Interviewer: What is the target, and where does the binder sit?

Designer: It is the small subunit of exodeoxyribonuclease 7, possibly just one domain of it. A 71-residue minibinder lays two helices against a helical, largely hydrophobic surface bordered by acidic side chains. All structures and outcomes here are computed predictions, not measurements.

Interviewer: The target sequence is: MSEKINFETNIKELEEIVAKLEKNDIPLDESLKLFERGVMLSAQCNKLLDEAEQKVNVLLKKDGEMVEQDFLMEDGE

The starting binder is: SFLKALARFREAFQGISFRLQEKIRKIIEEIKDDDDDDDDDRPEIYDKPLDSDDSIVDKLQEFLEKLEKLS

This is the structural model for those sequences.
């Protein structure tokens, strides 16, 4: 429940940062601060996604199902 | 369902991360492309300031590398 809200909040803030940067309205110095924030939020979001996906993997494995088919790890390009 | 929501959040994150990376690459290229003909050929004895184009490019490349490691 609350993990879903944390994902949504993090992704929403990330989207806002990227949209600001794409408008080219912001001086370079301010853009650097936004990029730094964006990198930090990206790392946090990726960690939350990895942890959630790992929990799902453990739950599926406890049901005796093969786990490698779903969302565990995408080795795509 | 939670599995579907999780997959959609992963996709949204990957899309946003790519846009951020693309924006960084564009700014780096614009900085490098801007000064080729009118640059002073003499090396300055004075150290590069924190606000110099090289310092900004270095910082942007660091951000880009961090984002690429997450994808």
């Amino acid at each position: 429940m609350s993990e879903k809200i944390n994902f949504e909040t993090n992704i929403k803030e990330l989207e806002e940062i990227v949209a600001k940067l794409e408008k080219n309205d912001i001086p370079l110095d301010e853009s650097l601060k936004l990029f730094e924030r964006g990198v930090m939020l990206s790392a946090q979001c990726n960690k939350l996604l990895d942890e959630a996906e790992q929990k799902v993997n453990v739950l599926l494995k406890k049901d005796g199902e093969m786990v490698e088919q779903d969302f565990l790890m995408e080795d795509g390009e | 369902s939670f599995l579907k929501a999780l997959a959609r959040f992963r996709e949204a994150f990957q899309g946003i991360s790519f846009r951020l990376q693309e924006k960084i690459r564009k700014i780096i290229e614009e900085i490098k492309d801007d000064d080729d003909d009118d640059d002073d050929d003499r090396p300055e004895i004075y150290d590069k300031p924190l606000d110099s184009d090289d310092s900004i490019v270095d910082k942007l490349q660091e951000f880009l590398e961090k984002l690429e490691k997450l994808s």

Does the L20A, L60P, F63V variant enhance binding?

Designer: No, it sharply reduces predicted binding. In the starting design, binder Leu20, Leu60 and Phe63 all meet target Phe35, while the variant has no reliable placement. Smaller side chains and a proline within the second helix probably undo that cluster, though I cannot separate their effects.

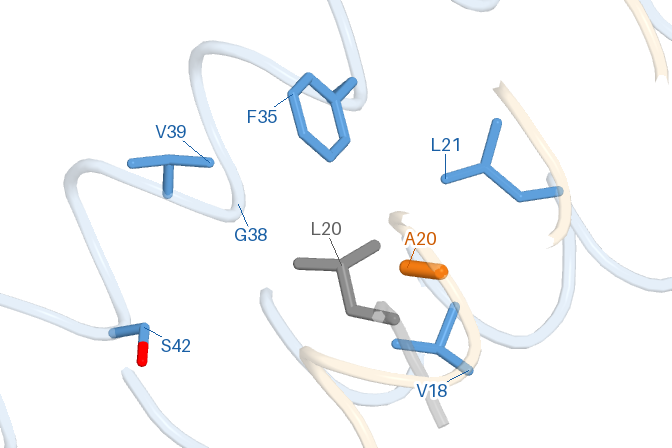
L20A, with the old side chain gray, the new one orange, and target residues including Val18, Phe35 and Gly38 blue. In every panel, a dashed line is a polar contact in that particular model; some don't hold up in repeat predictions, and the text doesn't count them.

Interviewer: Do R19L, F63L and L70M render the binder less effective?

Designer: Yes, it is predicted to be far less effective. Binder positions 63 and 70 keep their partners, but Leu19 cannot form the salt bridges Arg19 makes with target Glu15 and Glu22. Binder Arg10 also loses its hydrogen bond to target Asn46. The missing charge is a plausible cause.

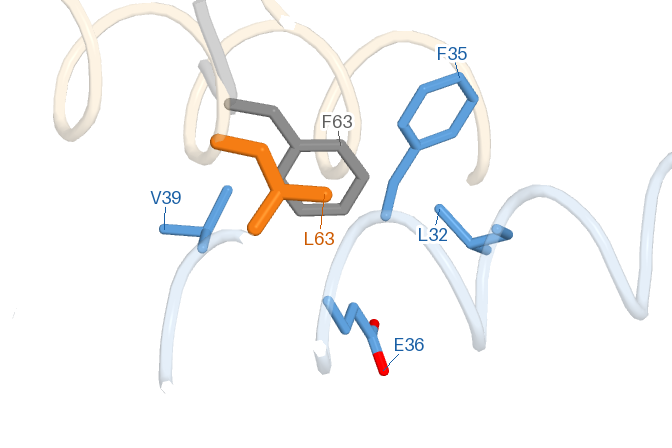
F63L beside target Leu32, Phe35, Glu36 and Val39.

Interviewer: Judge R19N alone: does binding drop?

Designer: Yes, predicted binding drops steeply, and no dependable pose emerges. Asparagine is polar but short and neutral, which suggests this first-helix position needs arginine's reach and charge to engage the target's glutamates.

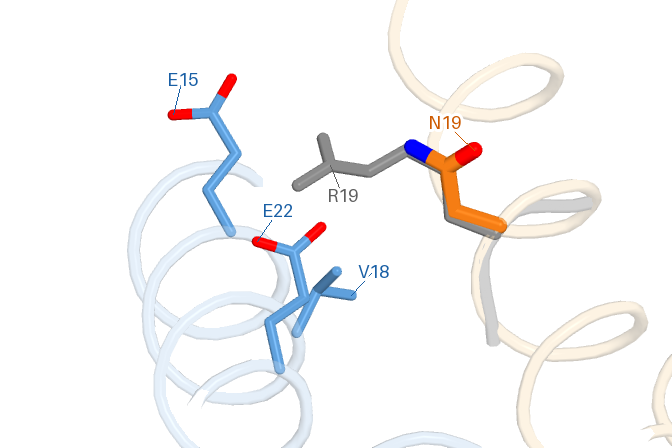
R19N with target Glu15, Val18 and Glu22.

Interviewer: Is Y46L a stronger binder, a weaker one, or no change?

Designer: Essentially no predicted change. Binder position 46 lies in a loop, where neither tyrosine nor leucine makes lasting contact with the target.

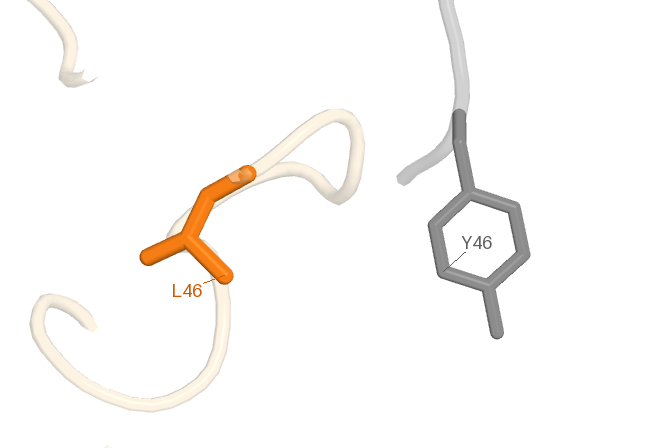
Y46L, with the old binder overlaid on the new pose and no target residue near enough to draw.

Interviewer: Where does P49M land relative to the working design?

Designer: On par in the predictions. This is another binder loop position with no steady hold on the target before or after. The starting sequence remains the working design.

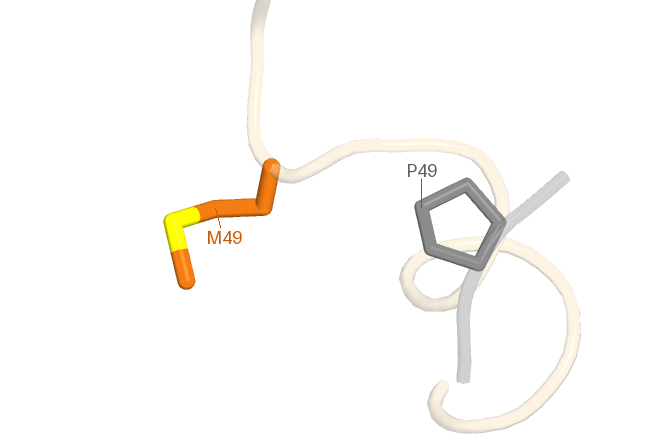
P49M, with the old binder superimposed on the new pose and no target residue in drawing range.

Interviewer: Does combining F9K, K23Q and I27K enhance binding?

Designer: Yes, it enhances predicted binding and becomes the working design. All three lie in the binder's first helix. Lys9 keeps target Phe7 but lets go of Lys4 and Glu8. Gln23 gives up hydrogen bonds to target Asn24 and the Leu21 backbone, and rests against Leu21, Glu22 and Phe35. Lys27 keeps target Phe35 and adds Leu28, while binder Phe13 gains target Ile11. Extra positive charge may suit this acidic target, but no single substitution can take the credit.

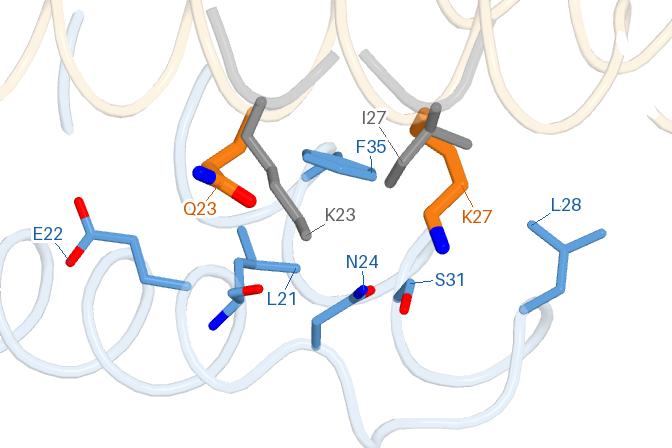
K23Q and I27K among target Leu21, Glu22, Asn24, Leu28 and Phe35.

Interviewer: Does L6F make the binder less effective?

Designer: Yes, much less effective, as modelled. Binder Leu6, early in the first helix, lies against target Ala52 and Glu53. Phenylalanine instead reaches target Phe7, Ile11, Cys45, Asn46 and Leu49, and binder Arg10 loses its salt bridge to target Asp50. The ring may crowd a patch that binder Phe13 already occupies, so touching more residues need not help.

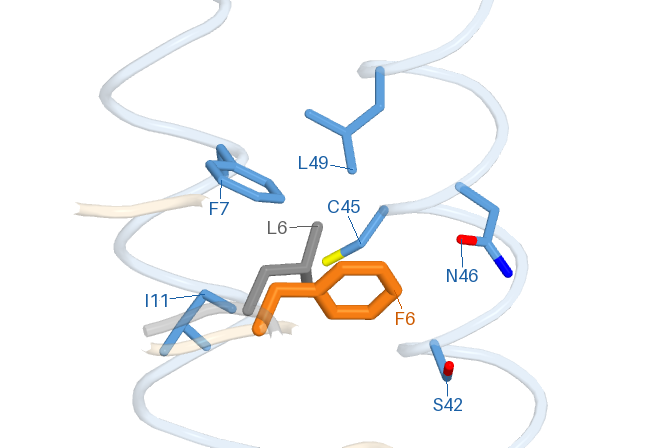
L6F near target Phe7, Ile11, Cys45, Asn46 and Leu49, with the old binder laid onto the new pose.

Interviewer: Judge Y46L on this working design: does binding drop?

Designer: No, predicted binding holds steady. The loop residue still has no consistent target partner, and the binder keeps Tyr46.

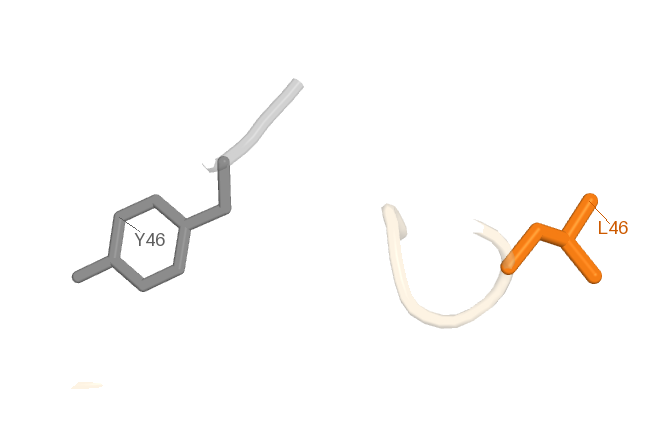
Y46L, with the old binder aligned to the new pose and no target residue close enough to show.

Interviewer: How would you sort F63L alone: stronger, weaker or no change?

Designer: No appreciable change is predicted, so binder Phe63 stays. Leucine covers the same target residues from the second helix, Phe35, Glu36 and Val39, and binder Lys59 gains a salt bridge to target Glu36. The ring seems dispensable, which suggests the earlier loss with R19L and L70M owes little to F63L.

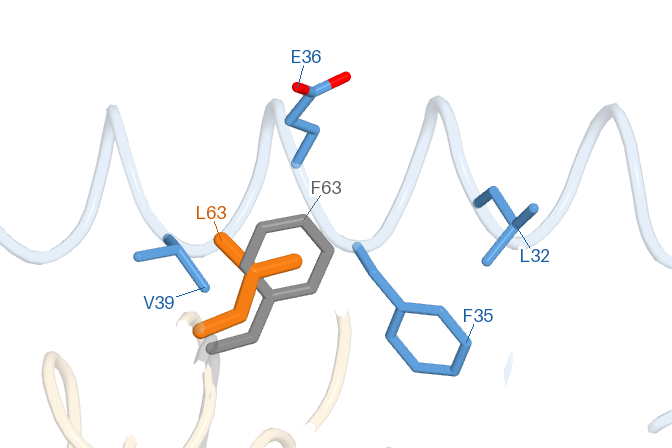
F63L facing target Leu32, Phe35, Glu36 and Val39.

Interviewer: Where does the L3P, R10L, I56D variant land?

Designer: Far below the working design in predicted binding, with no trustworthy pose. Beforehand, binder Leu3 touches target Val56, binder Arg10 pairs with target Asp50 and Glu53, and binder Ile56 meets target Leu32. A proline in a helix, lost salt bridges and a charge facing a hydrophobic partner could each hurt.

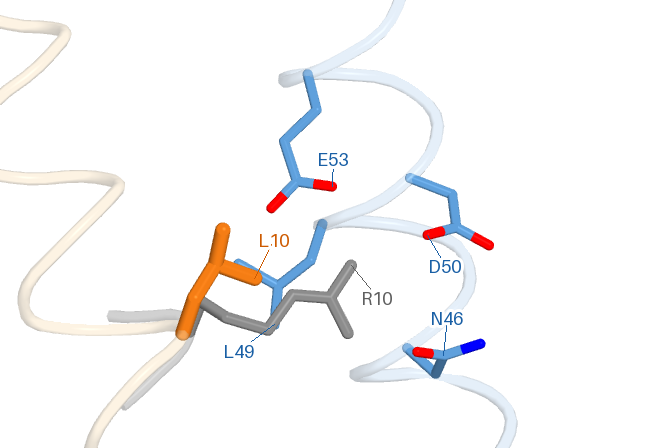
R10L near target Asn46, Leu49, Asp50 and Glu53, with the variant laid onto the earlier design's pose.

Interviewer: Does R10L by itself enhance binding?

Designer: No, it greatly reduces predicted binding, again leaving the placement uncertain. Besides its salt bridges, binder Arg10 hydrogen-bonds to target Asn46 and lies along Leu49. Leucine can offer only the hydrophobic part, so the polar interactions probably matter.

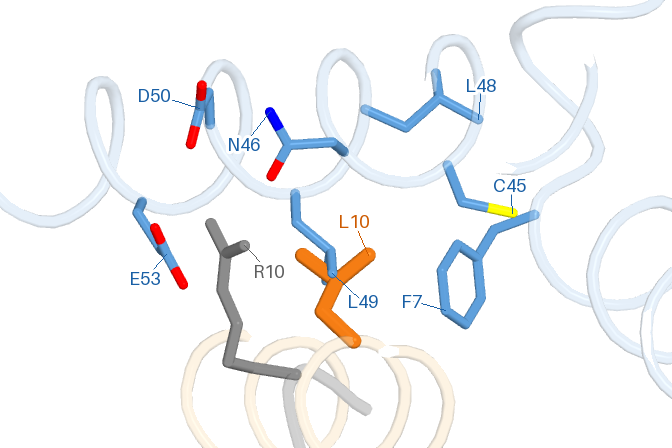
R10L on the earlier design's pose, with target residues including Asn46, Leu49, Asp50 and Glu53.

Interviewer: Do L6Q, I56L and L67T leave the binder less effective?

Designer: Yes, the prediction is less effective. Binder Gln6 only grazes target Leu49 and Ala52, and Thr67 in the second helix scarcely reaches target Val39, where leucine sits firmly. Binder Leu56 keeps target Leu32 and adds Leu28. Replacing two leucines with polar residues plausibly outweighs that gain.

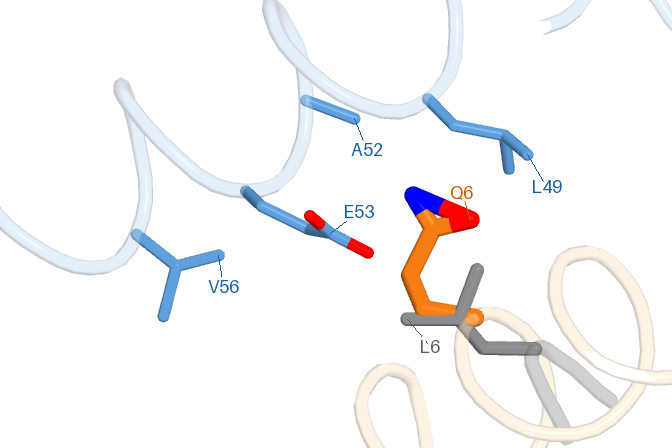
L6Q beside target Leu49, Ala52, Glu53 and Val56.

Interviewer: Judge R10L together with D53V and Q61E: does binding drop?

Designer: Yes, predicted binding drops. Binder Leu10 retains only target Leu49. In the binder's second helix, Val53 newly brushes target Val39, while position 61 stays out of steady contact. The pose shifts: binder Ile45 and Tyr46 reach target Leu32 and Leu28, as binder Ile56 and Leu60 lose Leu32. The new contacts apparently fail to make up for the arginine.

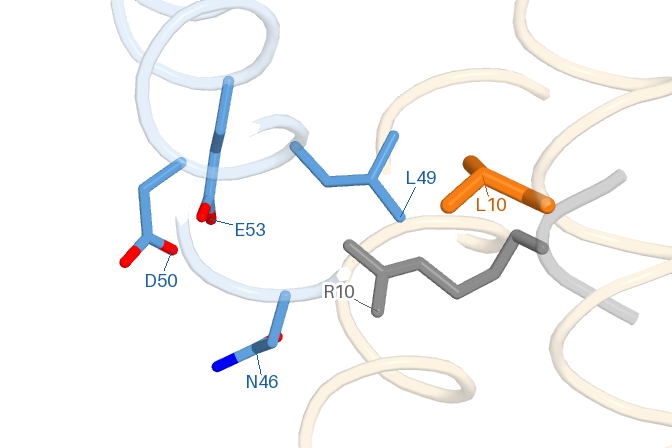
R10L with target Asn46, Leu49, Asp50 and Glu53.

Interviewer: Which bin does S17L belong in: stronger, weaker or no change?

Designer: A stronger binder, by prediction, and it becomes the working design. Binder Ser17 in the first helix has no steady partner, and leucine only lightly touches target Ser42. That hardly explains the gain. Leucine's greater preference for helices may contribute.

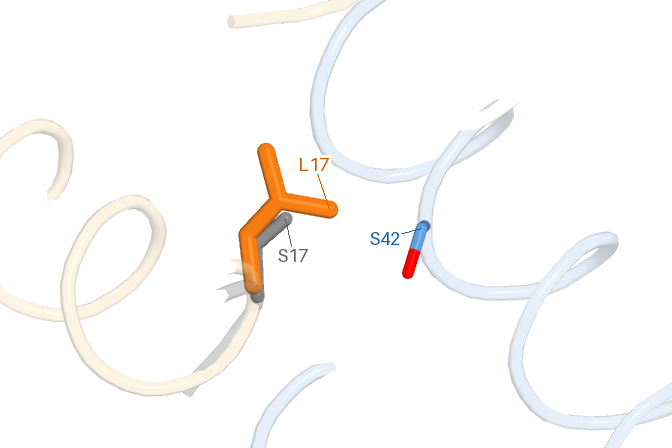
S17L next to target Ser42.

Interviewer: Where does the I16V, E30G, K66E variant land?

Designer: About level with the working design in the predictions, so it is not kept. Binder Val16 holds target Leu14 and Glu15 but loses Ile11. Binder Gly30 drops a faint contact with target Asn24, and binder Glu66 only skims target Val39, which lysine rests against. Those contacts seem to tolerate trimming, at least in combination.

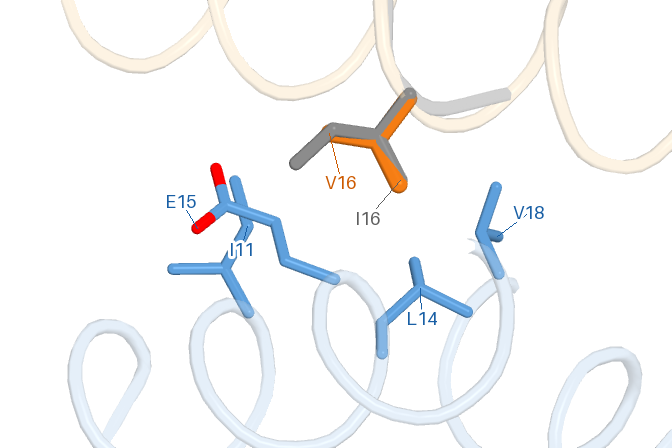
I16V among target Ile11, Leu14, Glu15 and Val18.

Interviewer: Does I45Y enhance binding?

Designer: No, predicted binding is essentially unaltered. Neither side chain at this binder loop position steadily engages the target, and Ile45 stays.

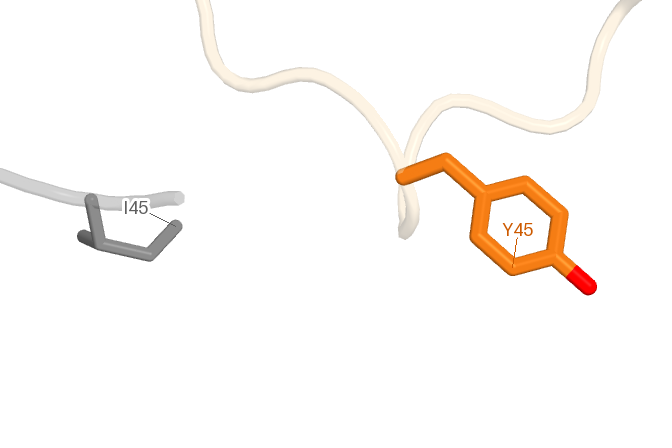
I45Y, with the old binder overlaid on the new pose and no target residue near enough to appear.

Interviewer: Which design comes out best overall?

Designer: The one carrying F9K, S17L, K23Q and I27K. It is predicted to bind far better than the start, with a confidently modelled interface.

Its sequence is: SFLKALARKREAFQGILFRLQEQIRKKIEEIKDDDDDDDDDRPEIYDKPLDSDDSIVDKLQEFLEKLEKLS

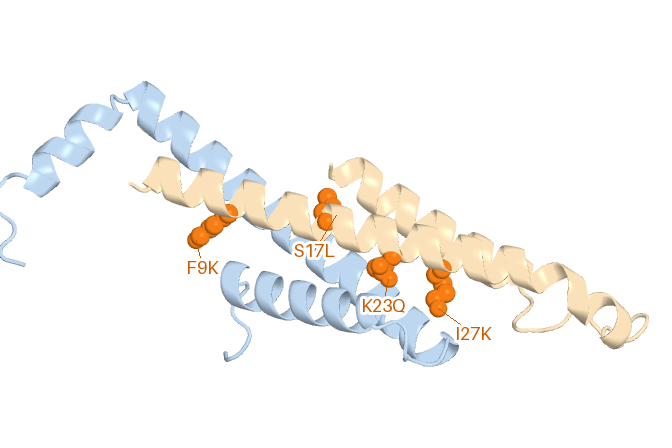
The whole final complex, with the target pale blue, the binder pale orange and the side chains changed from the start as orange spheres.

Interviewer: So what does this target want from a binder?

Designer: The predictions favor a hydrophobic core flanked by long, positive side chains. Binder Arg10, facing target Asn46, Asp50 and Glu53, and binder Arg19, paired with target Glu22 in the final model, have the clearest support. Between and beyond them, binder Phe13, Ile16 and Leu20 cover target Ile11, Leu14 and Val18. The binder's second helix lays Ile56, Leu60, Phe63, Leu67 and Leu70 along the target from Leu28 to Asn46, with Phe35 and Val39 central.

On the binder, the predictions favor leucine at 6 and 17, accept leucine or phenylalanine at 63, and favor Lys9, Gln23 and Lys27 as a set. The loop substitutions at 45, 46 and 49 offer no predicted gain. The models argue against neutralizing either arginine or putting phenylalanine at 6. Less certainly, since these changes come in groups, they also disfavor prolines in the helices and small or polar replacements for the core's hydrophobic side chains.